# Mutations in a minibinder against large ribosomal subunit protein eL31

Target, eukaryotic large ribosomal subunit protein eL31: MANTKKSAINQVVTRDYTIHMHKRLYGVSFKKRAPRAIKEIVAFAQKHMQTKEVRVDPSLNKEVWKRGIRNVPHRLRLRLSRKRSDEDDKALYTYVQAVDVANPKMETTVVEE

Starting binder: DELREAKDPAEAAIEMSEIFLKLGQYELVKQIEERMEEQIKRAREPEAIEVLEKGLERIKELAREHQ

In silico complex, binder last:
């Protein structure tokens, strides 16, 4: 094993997290809640997966605003996947998906591409 | 009030589009444009239609600026 602590950041990995939106959206006006939710999710992914680049799955975008911009879910189960860019083998990005809380077992293993 | 129901979504859509453009995800911006186009089709008040159309045009302008 030639990997160091910084080399681990270069690894492809997938992890599931719960983000608590109600705390992150406290005091945010109704019209700003959906945009703020996306910003918070992106920042969360950057922090936890240590990548600058984040790509959001279309289903996550729909989940944030499916009941309108005011009714952002109180919490979301996120699947964060650090992946290698097709454009640059040395570049990594984090792909963010919403995991349906009603079906947590469908995505317990996240090794697929 | 149809006008108020147009202003908030239009502003939110612009902000969300800006976020996705910074991420380079133009397909999500098109998803937002499509949602706004649906809202425009349903709007009946001229003032609400104008607000939504201005918002949609602003989103398209932002997309062009990022290319």
């Amino acid at each position: 094993m030639a990997n160091t602590k910084k080399s681990a950041i270069n690894q492809v990995v997938t992890r599931d997290y719960t983000i608590h939106m109600h705390k992150r959206l406290y005091g945010v006006s109704f019209k700003k809640r959906a945009p703020r939710a996306i910003k918070e999710i992106v920042a969360f992914a950057q922090k936890h997966m240590q990548t600058k680049e984040v790509r959001v799955d279309p289903s996550l975008n729909k989940e944030v605003w499916k009941r309108g911009i005011r009714n952002v879910p109180h919490r979301l189960r996120l699947r964060l996947s650090r992946k290698r860019s097709d454009e640059d083998d040395k570049a990594l990005y984090t792909y963010v998906q919403a995991v349906d809380v009603a079906n947590p077992k469908m995505e317990t293993t996240v090794v697929e591409e | 009030d149809e006008l108020r129901e147009a202003k908030d979504p239009a502003e939110a859509a612009i902000e969300m589009s800006e976020i996705f453009l910074k991420l380079g995800q133009y397909e999500l911006v098109k998803q937002i444009e499509e949602r706004m186009e649906e809202q425009i089709k349903r709007a009946r008040e001229p003032e609400a239609i104008e607000v939504l159309e201005k918002g949609l045009e602003r989103i398209k302008e932002l997309a062009r600026e990022h290319q």

All structures and outcomes described here are computational predictions, not measurements.

## F20K and Q25M

The predicted binding outcome for F20K with Q25M is a large loss relative to the parent, the best design so far and here the starting binder. In the parent, F20 on the first helix rests against target I38, V56 and N61, while Q25 in the following loop contacts target R55 and hydrogen-bonds to the V56 backbone. The mutant cannot be placed reliably. Lysine brings charge to a largely nonpolar patch and methionine lacks glutamine's amide, so either could be responsible.

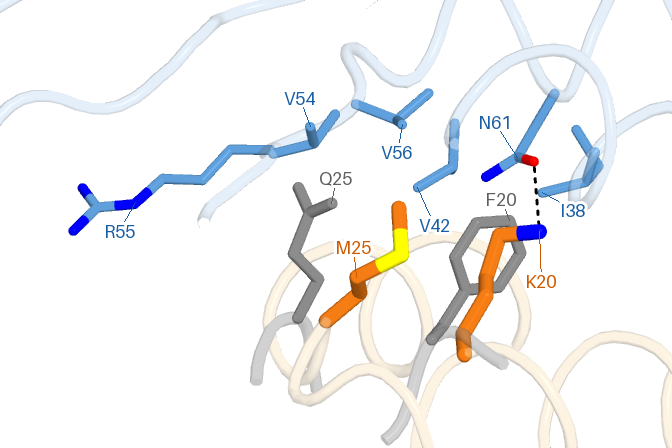
F20K and Q25M near target I38, R55, V56 and N61, with old side chains gray, new ones orange and target residues blue. The close-ups each come from a single predicted structure, whose polar contacts are dashed; some don't hold up in repeat predictions, and the text doesn't count them.

## R35M

Set against the parent, R35M is essentially indistinguishable in predicted binding and is not kept. R35, on the binder's second helix, lies against target W65 and hydrogen-bonds to its backbone. Methionine keeps the packing but loses the bond, while binder D8 gains a salt bridge to target R70, which may compensate.

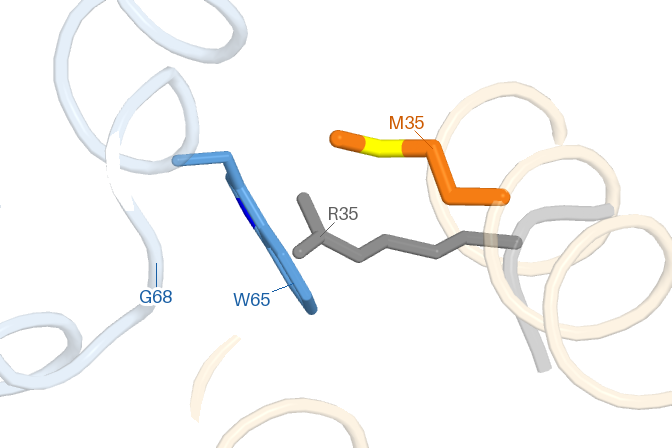
R35M beside target W65 and G68.

## D8Y, F20N and I32M

The combination of D8Y, F20N and I32M is predicted to be strongly affinity-lowering. In the parent, D8 meets target K31, F20 covers the patch around target I38, and I32 leans on target W65. No dependable complex emerges for the mutant. Replacing the ring with a small polar amide plausibly costs packing, although its effect is not isolated.

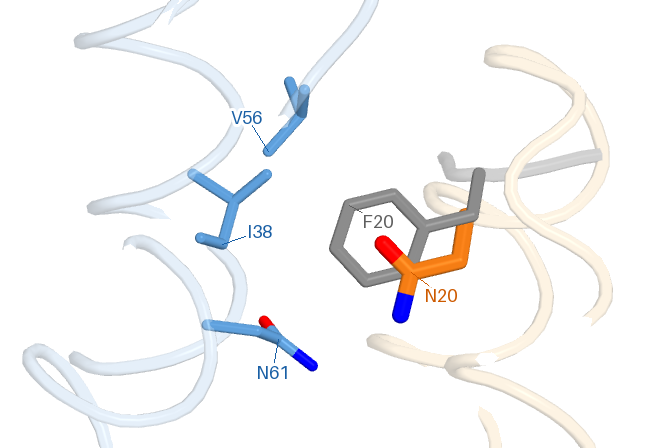
F20N with target I38, V56 and N61.

## I19Y, Q25I, Q31W and R35I

With I19Y, Q25I, Q31W and R35I applied, modelled binding is greatly reduced. The parent's Q25, Q31 and R35 hydrogen-bond to target V56, N61 and W65, respectively, and its I19 sits against target P35, I38 and K39. Lost polar groups and added bulk could both matter, but the mutant's placement is too uncertain to tell.

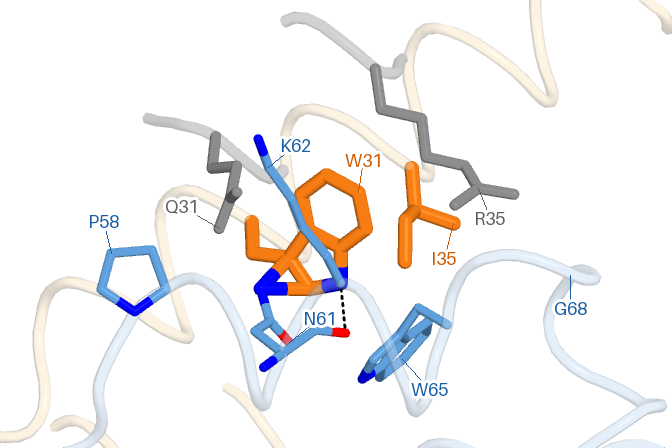
Q31W and R35I near target P58, N61, K62 and W65.

## F20Y and Y26F

If F20Y and Y26F are applied, binding is expected to go up, and this design becomes the parent. Y20 preserves the ring's contacts with target I38, V56 and N61 and adds a hydrogen bond to N61, as suits a nonpolar patch with a polar edge. Binder D8 also gains a salt bridge to target R70, and binder A13 meets target W65. Binder position 26 makes no persistent contact before or after, so F20Y is the likelier contributor, though it is not tested alone.

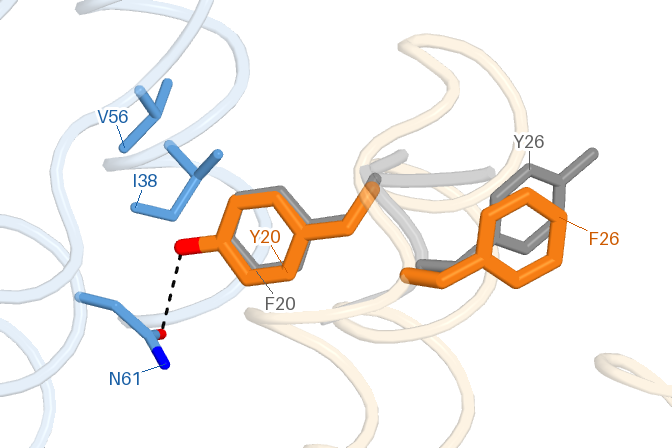
F20Y and Y26F, shown with target I38, V56 and N61.

## Y20L, Q25N, R35K and E45D

Y20L, Q25N, R35K and E45D give a far worse predicted binder, with no trustworthy bound structure. Leucine cannot reproduce Y20's hydrogen bond to target N61, and the shorter asparagine and lysine may miss the target backbone at V56 and W65. Binder E45 lies in a loop without steady target contact. Even conservative mutations can apparently be costly together.

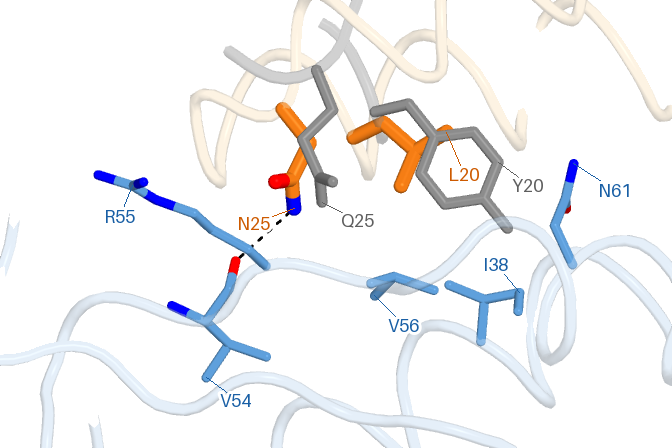
Q25N and Y20L near target I38, R55, V56 and N61.

## A12E and E15K

For A12E with E15K, the computed outcome is a large loss against the parent. Binder residue 12 stays on target P35 but trades I69 for A34. Residue 15 loses its salt bridge to target K32, and binder A13 leaves target W65. Glutamate may be too large for the alanine site, while lysine probably suits this basic surface poorly.

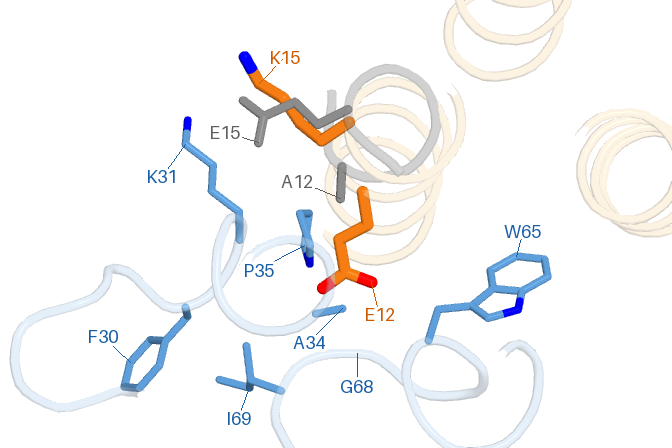
A12E and E15K with target K31, A34, P35, W65 and I69.

## I19R, L23W, L28M and Q31Y

Compared with the parent, the I19R, L23W, L28M and Q31Y design is far inferior in predicted binding. The parent's I19 contacts target P35, I38 and K39, its L23 grazes target V42, V54 and V56, and its L28 covers target V56 and P58. Binder Q31 hydrogen-bonds to target N61 and the P58 backbone. Without a reliable mutant complex, repulsion near target K39 and crowding by the new rings remain conjectures.

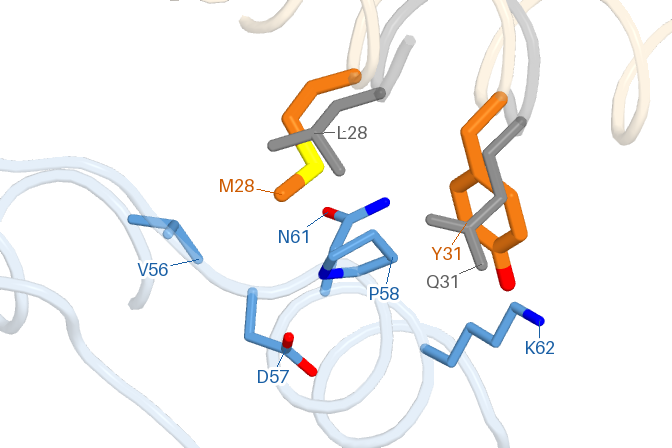
L28M and Q31Y beside target V56, P58, N61 and K62.

## A13M, E15Y, M16F and Q31V

The set A13M, E15Y, M16F and Q31V is modelled as affinity-lowering. Binder M13 still meets target W65, and F16 retains methionine's contacts with target A34, P35, I38 and W65. However, Y15 gives up the salt bridge to target K32, V31 loses glutamine's hold on the target, and binder R35 no longer bonds to the W65 backbone. The added nonpolar bulk seemingly fails to repay these polar losses.

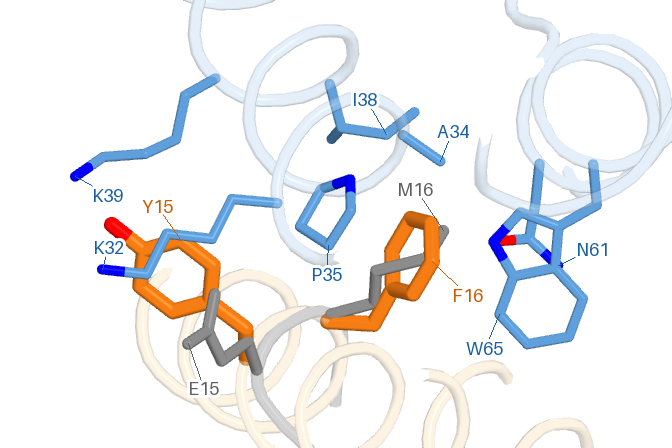
M16F and E15Y among target K32, A34, P35, I38 and W65.

## P9T, A12S and M16L

With P9T, A12S and M16L in place, predicted binding is enhanced, and all three are carried forward. T9 settles against target I69, which proline only brushed. S12 keeps alanine's contacts, and its small hydroxyl adds a hydrogen bond to the target K31 backbone. L16 stays on target P35, I38 and W65 but leaves A34, while binder E15 gains a salt bridge to target K39. The individual contributions cannot be separated.

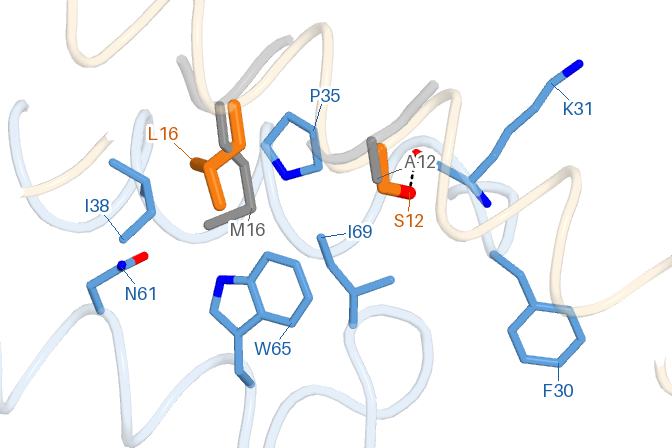
M16L and A12S with target K31, P35, I38, W65 and I69.

## R35M in the current parent

If R35M is applied to this parent, binding is predicted to rise, and the mutation is kept. As before, methionine retains contact with target W65 and gives up the backbone hydrogen bond; binder S12 also loses contact with target P35. A flexible nonpolar chain suits a tryptophan neighbour, but the contacts do not explain why a previously neutral mutation now helps. Its value appears to depend on the surrounding sequence.

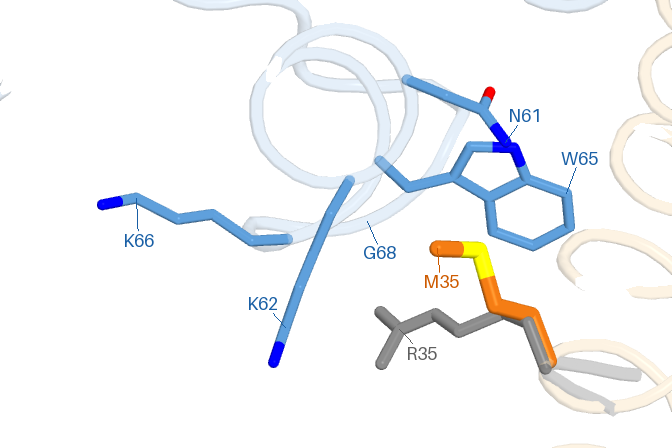
R35M near target N61, K62, W65 and K66.

## L16K

L16K alone makes a far worse binder in the prediction. Lysine keeps leucine's contacts with target P35, I38 and W65 and even adds A34, but it probably pays heavily for burying a charge among them. Nearby, binder T9 leaves target I69, S12 loses its bond to target K31, and E15 loses its salt bridge to target K39.

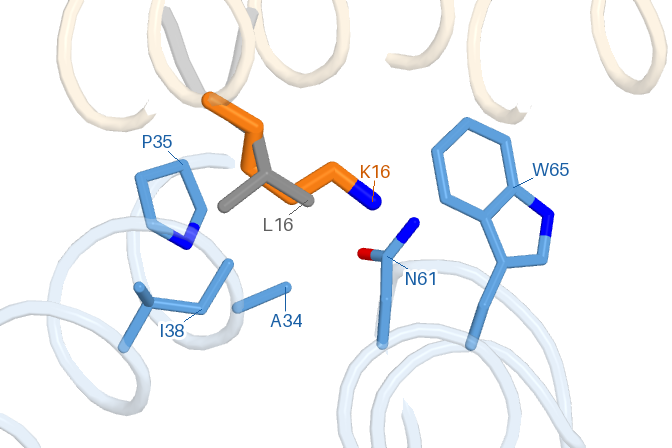
L16K among target A34, P35, I38 and W65.

## A13G, E15D, I32T and K41R

The predicted outcome for A13G, E15D, I32T and K41R is a gain, making this design the parent. T32 keeps isoleucine's contact with target W65 and adds a hydrogen bond to target N61. G13 only skims W65, while binder T9 and L16 now reach target W65 and A34, respectively, perhaps because the helix sits closer. D15 remains on target P35 without the K39 salt bridge, binder Y20 loses target V56, and binder residue 41 still makes no lasting contact. No single mutation can be credited.

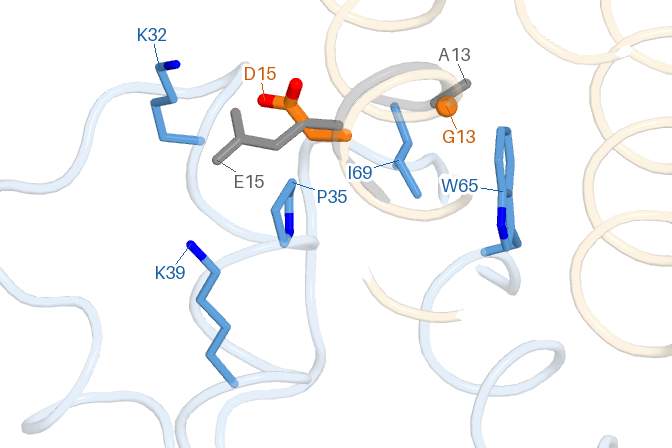
E15D and A13G with target K32, P35, K39 and W65.

## S12Q

Set against the parent, S12Q shows inferior computed binding. Serine hydrogen-bonds to the target K31 backbone and touches I69. Glutamine bonds instead to the backbone of target F30 and A34 and contacts K31, P35 and I69. These richer contacts do not explain the loss, although the longer side chain may be strained at a site that accommodates alanine and serine.

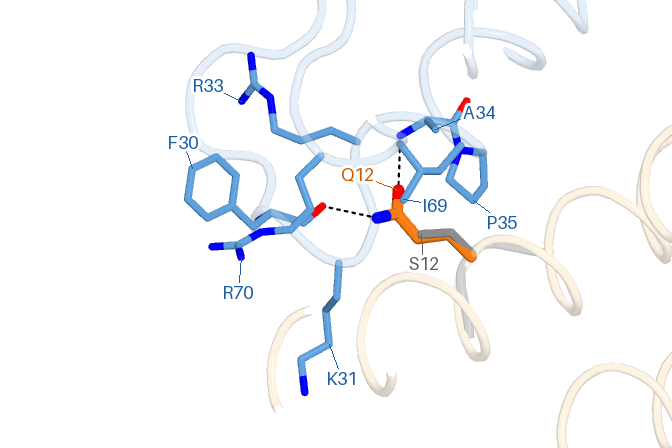
S12Q beside target F30, K31, A34, P35 and I69.

## G13D, Q25Y and L28Y

Together, G13D, Q25Y and L28Y are predicted to lower affinity sharply, leaving the binder's position unresolved. Aspartate introduces charge where glycine approaches target W65. The tyrosines replace Q25, which bonds to the target V56 backbone, and L28, which fits against target V56 and P58. Buried charge, a lost bond and crowding are all possible causes.

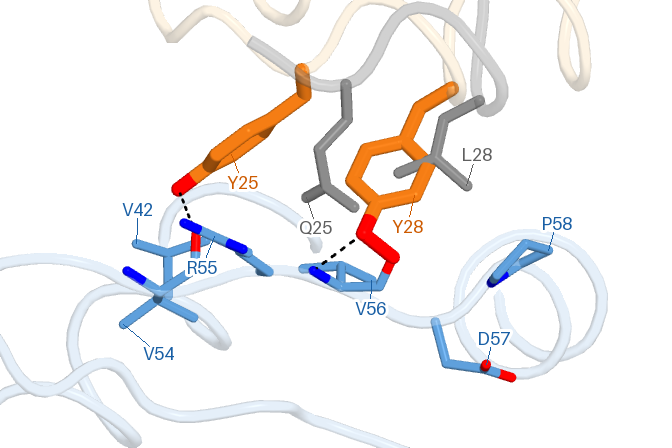
L28Y and Q25Y near target V54, R55, V56 and P58.

## D8S, D15N, I19L and Y20R

With D8S, D15N, I19L and Y20R applied, expected binding is greatly reduced, and no credible complex is obtained. In the parent, D8 pairs with target R70, D15 and I19 rest on target P35, and Y20 engages target I38 and N61. Removing acids while adding arginine probably disfavours this basic surface, and the loss of the ring may compound the effect.

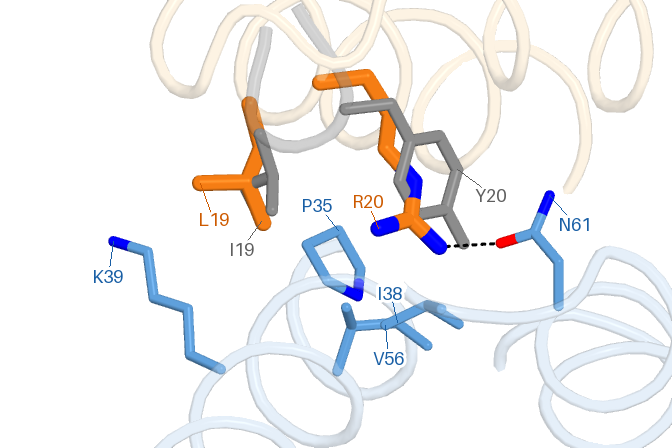
Y20R and I19L with target P35, I38, K39 and N61.

## The final design

The best design carries P9T, A12S, A13G, E15D, M16L, F20Y, Y26F, I32T, R35M and K41R. It is predicted to bind far better than the starting binder, through a confidently modelled interface.

Final binder: DELREAKDTAESGIDLSEIYLKLGQFELVKQTEEMMEEQIRRAREPEAIEVLEKGLERIKELAREHQ

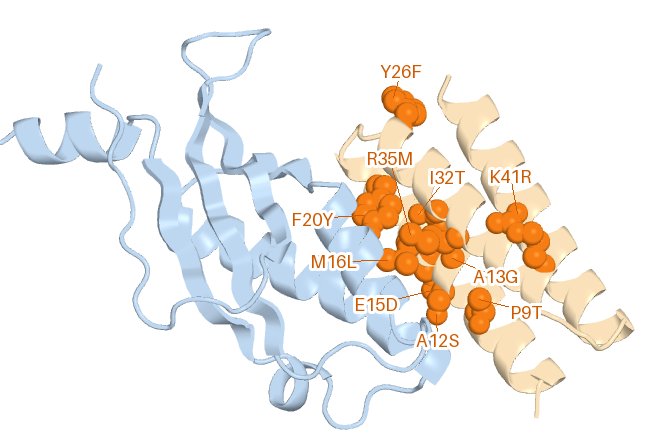
The final complex, with the target pale blue, the binder pale orange and side chains that differ from the start as orange spheres.

## What the target wants from a binder

The predictions favour a nonpolar centre bordered by hydrogen bonds. Binder position 16 needs an uncharged, hydrophobic side chain such as leucine against target A34, P35, I38 and W65; lysine there is enough to cause a large predicted loss. Binder I19 extends this packing, and position 20 favours an aromatic ring, with tyrosine also bonding to target N61. Methionine at binder position 35 suits target W65, though its benefit depends on context.

Around this centre, the favoured designs have small side chains at binder positions 9, 12 and 13, and threonine at 32 within reach of target N61. They keep acids at 8 and 15 facing the basic surface, leucine at 28 against target V56 and P58, and glutamines at 25 and 31 bonded to the target backbone.

The predictions argue against a long side chain at binder position 12, even when it adds contacts. They also disfavour removing the ring at 20, the acid at 15 or either glutamine, although that evidence comes only from designs with several simultaneous mutations.